Side-chain changes in a minibinder against a CutC homolog

The surface covered by the binder was a largely nonpolar patch of strand, helix and loop, with a few charged residues, on the copper homeostasis protein CutC homolog from Sordariomycetidae. The 66-residue minibinder laid its strands across this patch and paired the fourth with a target strand through backbone hydrogen bonds.

Target sequence: MPQHKLEIPIFSPAAAKDAASLGAHRIELNAAGSYPVGGLTPSLSELSALLAQLGQQSPRIPIRIMIRPRGAPGAPGQPDFIYSAPELASMRDAIAGFKASGLLDAGRGDGFVFGALLHRTADGHGAVAVDVPSNSDLVTLARPFPDLPDFS

Starting binder: MKKRYTITIFAEEDGEFKASVIAENLTEEEAEETVDDLYESYDNIYGILVQADDGSILYFQTFVVA

All structures and outcomes here were computed, and none was confirmed by experiment. Each variant was made from, and compared with, the parent sequence, meaning the best design up to that point. Changes were carried forward only where stated.

1. With T to W at position 62 and V to A at position 64, the variant's predicted affinity for the target was maintained. On the binder's fourth strand, W62 gave up threonine's hydrogen bonds to target F114 but reached target V130 and N135. A64 kept the backbone bond to target F112 while losing valine's contacts with target V139, A142 and R143. Gains and losses may have cancelled, although neither change was tested alone.

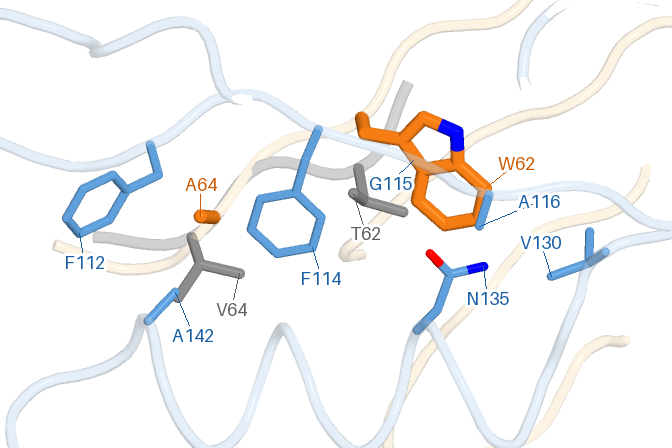
T to W at position 62 and V to A at position 64 near target F112, F114, V130 and N135, with old side chains gray, new ones orange and target residues blue. Only one of the repeated predictions is pictured each time, with dashes for its possible hydrogen bonds; the text goes by what most predictions agree on, which may be fewer bonds.

2. Following A to E at position 66, the target was predicted to be bound as well as by the parent sequence. The binder's terminal alanine had made a backbone hydrogen bond with target D110 and rested on target F112, whereas glutamate only grazed target A106, P144 and F145. Anchoring this end of the chain apparently mattered little.

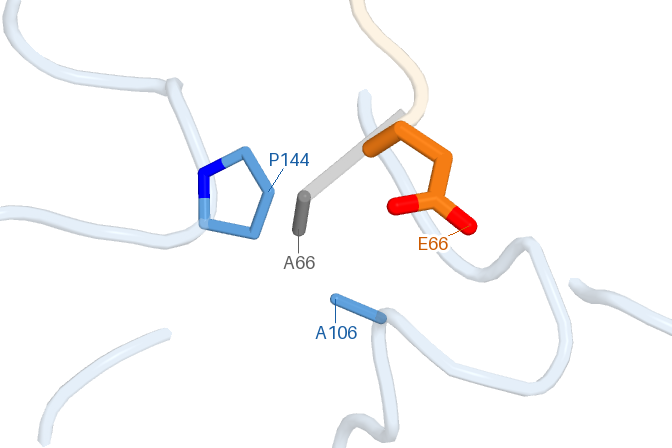
A to E at position 66 near target A106 and P144, with the old binder superposed on the new pose.

3. After A to F at position 19, the modelled binder held the target more loosely than the parent sequence did. This second-strand alanine had touched target V130, and the new ring reached both V130 and V132. The binder's F10 lost those same contacts, suggesting that the larger side chain crowded out a well-placed neighbour.

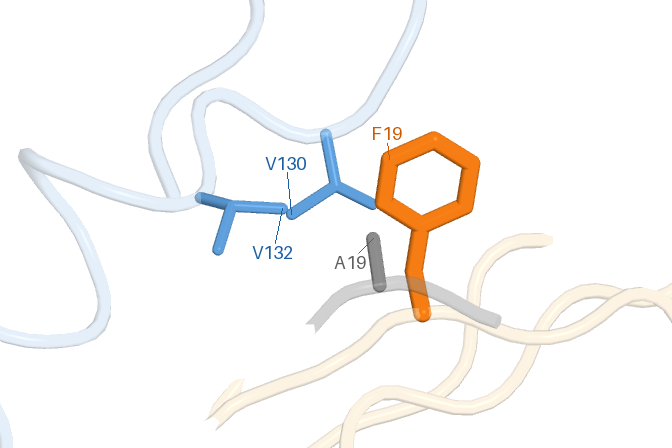
A to F at position 19, beside target V130 and V132.

4. The variant with L to A at position 49 maintained its predicted affinity. Leucine, on the third strand, had lain against target L117 and V130, while alanine scarcely reached V130. The binder's I57 now met target L117, and its F60 met target V130 and N135, which may have compensated for the lost bulk.

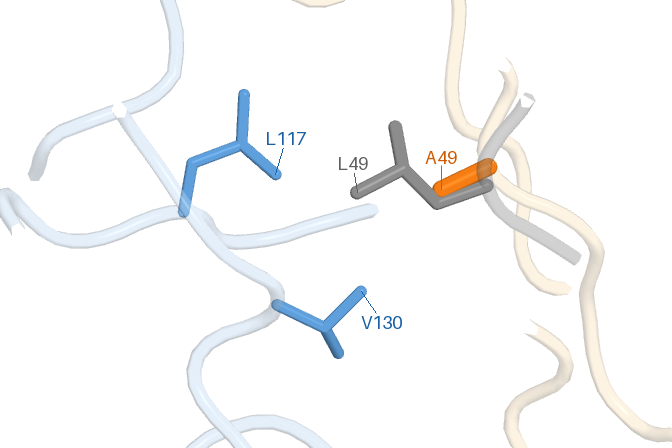
L to A at position 49, with target L117 and V130.

5. Following Y to I at position 46 and F to Y at position 60, the target was expected to be bound as well as by the parent sequence. On the third strand, I46 stayed against target V139 but could not hydrogen bond to target R143. On the fourth, Y60 preserved the ring's packing and added hydrogen bonds to target N135 and the A116 backbone. The separate effects remained unresolved.

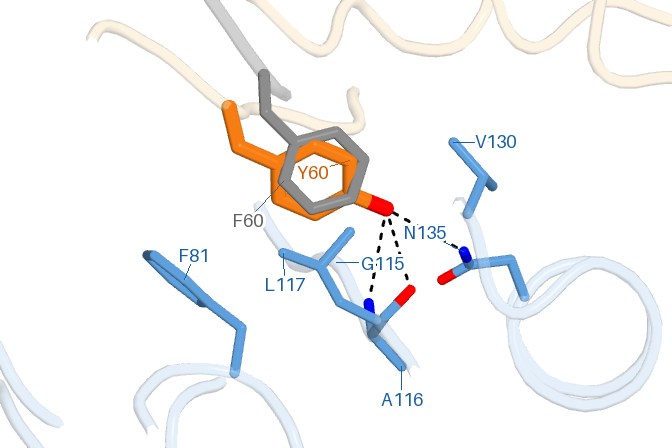
F to Y at position 60, among target F81, A116, L117 and N135.

6. After F to Q at position 63, the binder was predicted to hold the target more tightly than the parent sequence did. This fourth-strand phenylalanine had leaned on target R64 and V113. Glutamine kept the V113 contact and hydrogen bonded to the arginine, so an amide probably suited that charged neighbour better than a ring did. The binder's T62 lost some contact, but the variant became the parent sequence.

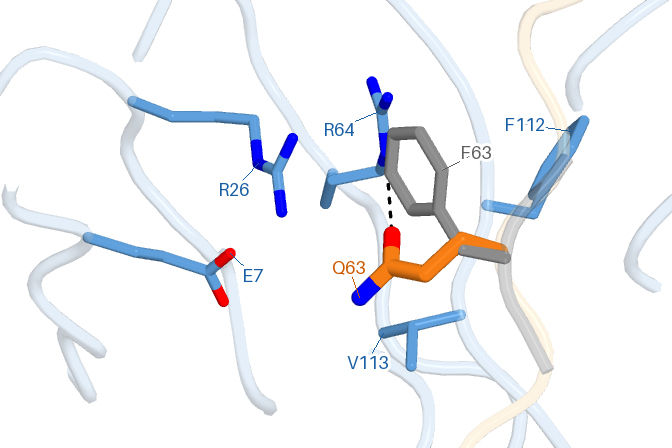
F to Q at position 63, near target E7, R26, R64 and V113.

7. With F to V at position 60, computed affinity was maintained. Valine still reached target F81 and L117, though it lost the ring's contacts with target G115 and A116. Meanwhile the binder's L49 met target A129, and its T62 hydrogen bonded to target N135. The aromatic ring therefore seemed dispensable.

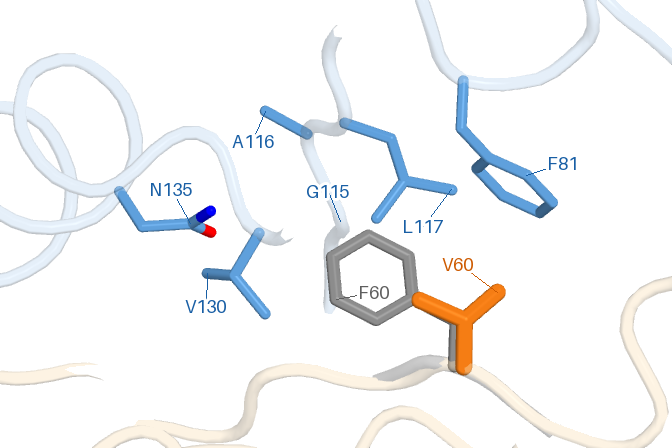
F to V at position 60, with target F81, G115, A116 and L117.

8. Following Y to D at position 46, the target was predicted to be bound as well as by the parent sequence. Tyrosine had touched target V139 and hydrogen bonded to target R143. Aspartate left the valine and formed a salt bridge with the arginine, plausibly an even trade of packing for charge pairing.

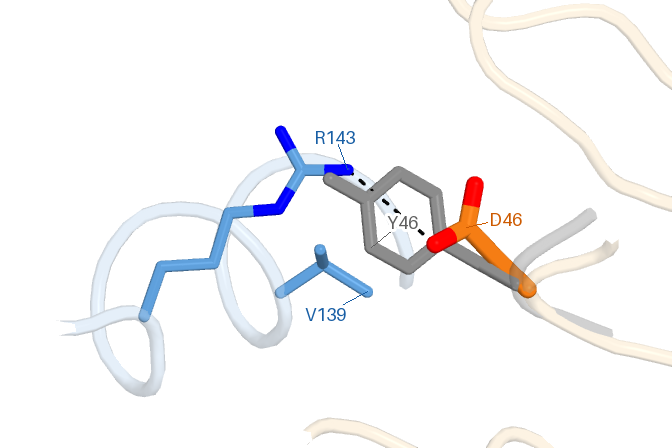
Y to D at position 46, beside target V139 and R143.

9. After T to S at position 62, the modelled binder held on more loosely than the parent sequence did. Serine preserved the backbone hydrogen bond with target F114 but no longer packed against that residue, and the binder's Q61 lost touch with target V113. Threonine's methyl group had probably supplied useful nonpolar contact.

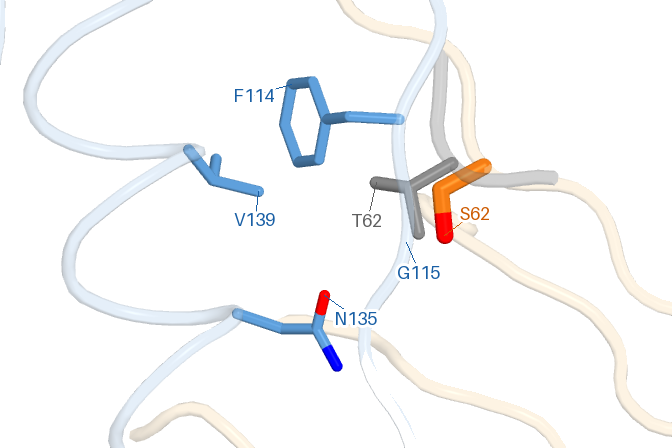
T to S at position 62, near target F114, G115, N135 and V139.

10. The variant with Y to L at position 46 decreased in predicted affinity. Leucine only brushed target R143, keeping neither tyrosine's hydrogen bond to it nor the contact with target V139. Isoleucine, in its double change, had retained the valine, and aspartate the arginine, so this position seemed to need a firm contact with at least one of them.

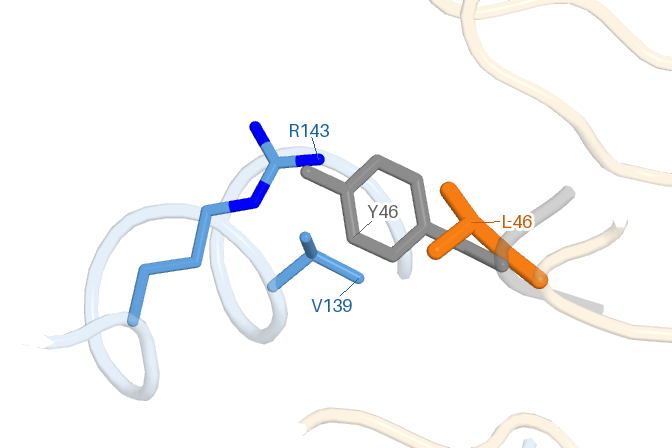
Y to L at position 46, with target V139 and R143.

11. Following F to T at position 60, the target was expected to be bound as well as by the parent sequence. Of the ring's partners, threonine retained only target F81. As with valine, other binder residues may have taken up the slack: L49 reached target A129, Q51 reached target A127, and T62 hydrogen bonded to target N135.

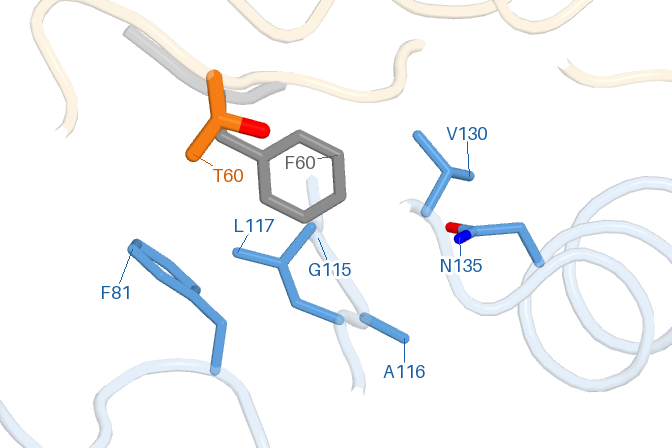
F to T at position 60, among target F81, G115, A116 and L117.

12. After T to V at position 62, the binder was predicted to grip the target more tightly than the parent sequence did, and the change was carried forward. Valine kept both the backbone bond and the packing with target F114, and added target G115. It has nearly threonine's shape, with a methyl replacing the hydroxyl. Taken with the serine result, this suggested a site that rewarded a compact, nonpolar side chain, with branching that also suits a strand.

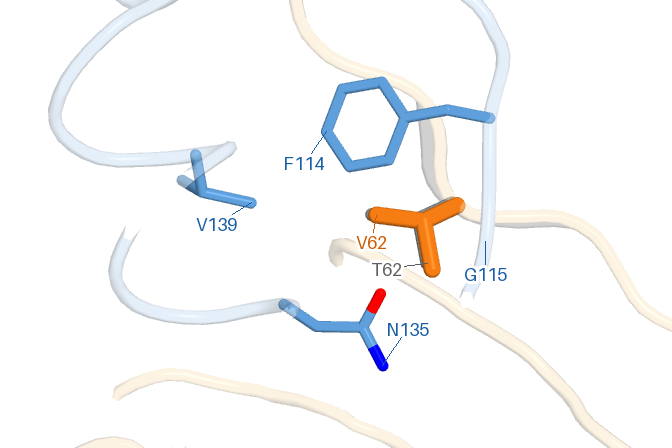
T to V at position 62, beside target F114, G115, N135 and V139.

13. With T to E at position 8 and A to L at position 11, the variant's predicted affinity increased, and both first-strand changes entered the parent sequence. Threonine had hardly reached target V130, whereas glutamate lay against it and hydrogen bonded to its backbone. The binder's L49 and Q51 also gained contacts along target A127 to A129, including a hydrogen bond from Q51 to the V128 backbone. Position 11 had no steady target contact before or after. The contacts pointed toward E8, but neither change was isolated.

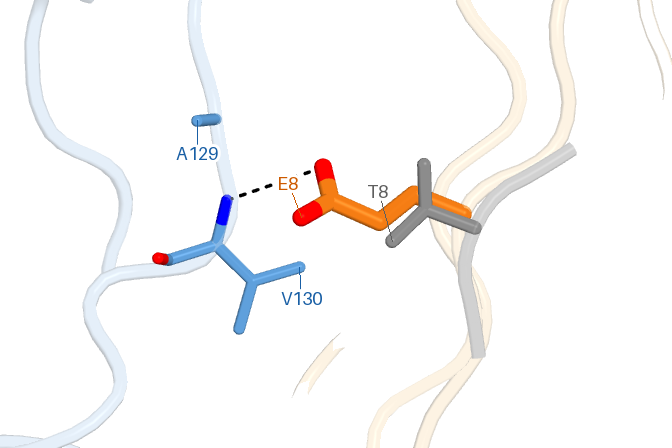
T to E at position 8, with target A129 and V130.

14. Following Q to N at position 63, the target was predicted to be bound as well as by the parent sequence. The shorter amide lost target V113 but still touched and hydrogen bonded to target R64. This supported the idea that the polar interaction with arginine was what counted here.

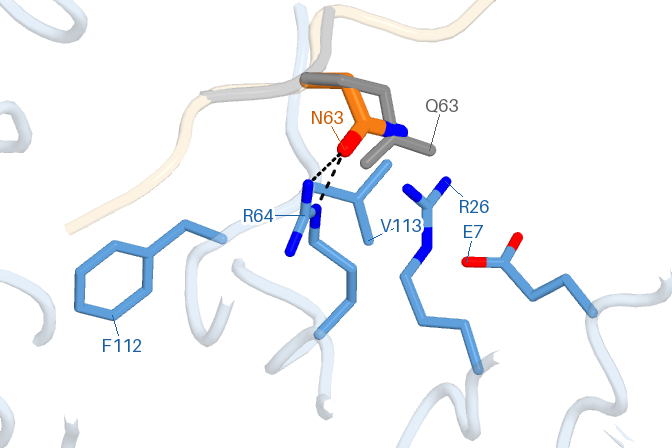
Q to N at position 63, near target R64, F112 and V113.

15. After E to P at position 40 and A to H at position 66, the modelled binder held the target more loosely than the parent sequence did. Histidine kept alanine's contacts and added target K99, L104 and A106, while position 40 made no lasting target contact in either form. The contacts did not explain the loss. Proline may have strained the binder's helix, where it sat, but an effect of histidine could not be excluded.

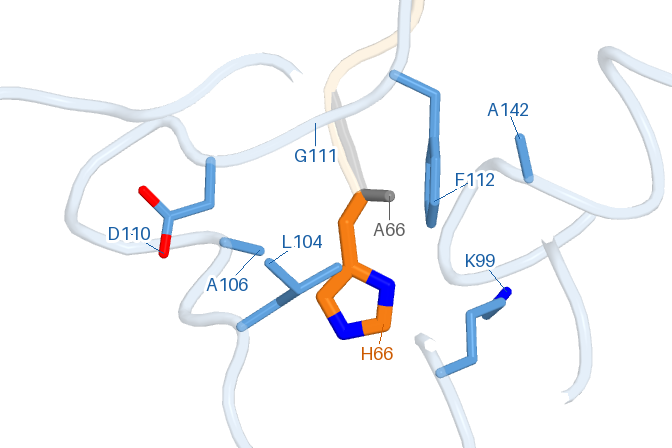
A to H at position 66, among target K99, L104, A106, D110 and F112.

16. With E to Q at position 12, computed affinity was maintained. The salt bridge from this first-strand glutamate to target R143 became a hydrogen bond from glutamine. A neutral polar partner was apparently enough for the arginine.

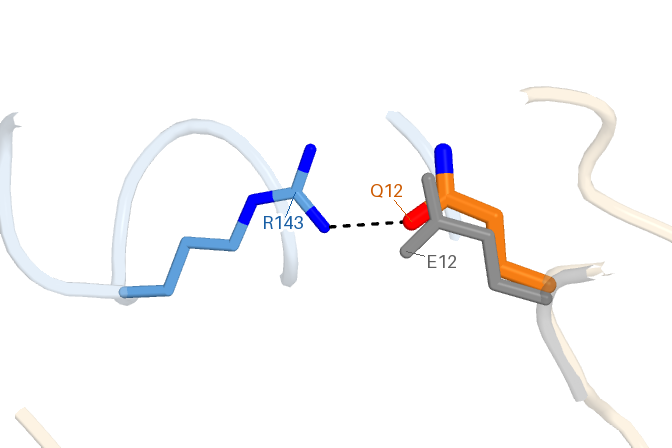
E to Q at position 12, beside target R143.

17. Following V to K at position 62, the target was predicted to be bound far worse than by the parent sequence. Lysine still touched target F114 and G115 and reached target M66, F81 and V113, but the pose shifted, and the backbone bond with F114 passed to the binder's Q63. The binder's I57, F60 and Q61 all lost contacts. Since bulky tryptophan had been tolerated here, albeit alongside A64, placing a charge in nonpolar surroundings seemed a likelier cause than size alone.

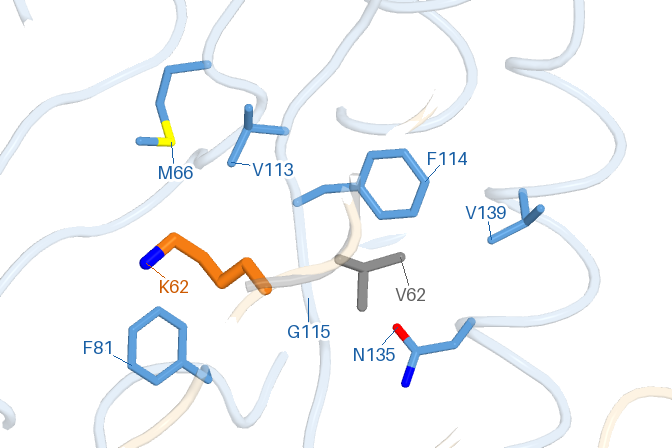
V to K at position 62, with target M66, F81, V113, F114 and G115.

The best design overall was variant 13, which combined T to E at position 8, A to L at position 11, T to V at position 62 and F to Q at position 63. It was predicted to bind far better than the starting design, and its interface was modelled with confidence.

Final binder: MKKRYTIEIFLEEDGEFKASVIAENLTEEEAEETVDDLYESYDNIYGILVQADDGSILYFQVQVVA

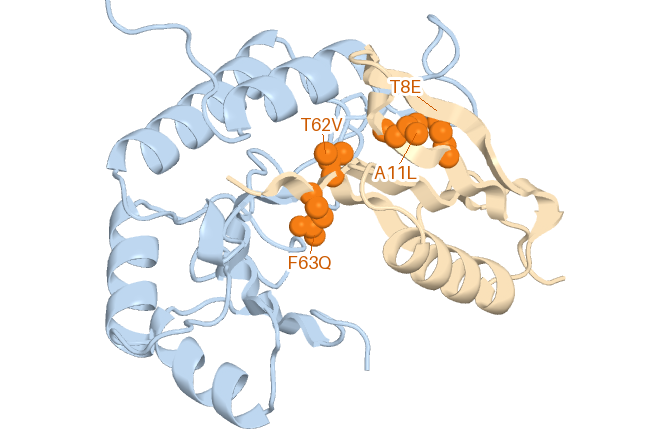
The whole final complex, with the target pale blue, the binder pale orange and side chains that differ from the start shown as orange spheres.

The predictions favored a binder whose fourth strand paired with target F114 and F112 through the backbones of positions 62 and 64. They favored a compact, nonpolar valine at 62 and an amide at 63 to meet target R64. Glutamate at 8, reaching the backbone of target V130, was favored together with leucine at 11. The binder's aromatic F10 and F17, never varied, covered the target from V130 to V139. Position 46 appeared to need either packing against target V139 or a polar bond to target R143, and position 12 could meet that arginine with an acid or an amide. Positions 49 and 60 tolerated smaller side chains. The choices to avoid, on these predictions, were phenylalanine at 19, leucine at 46, proline at 40 combined with histidine at 66, and serine or, above all, lysine at 62.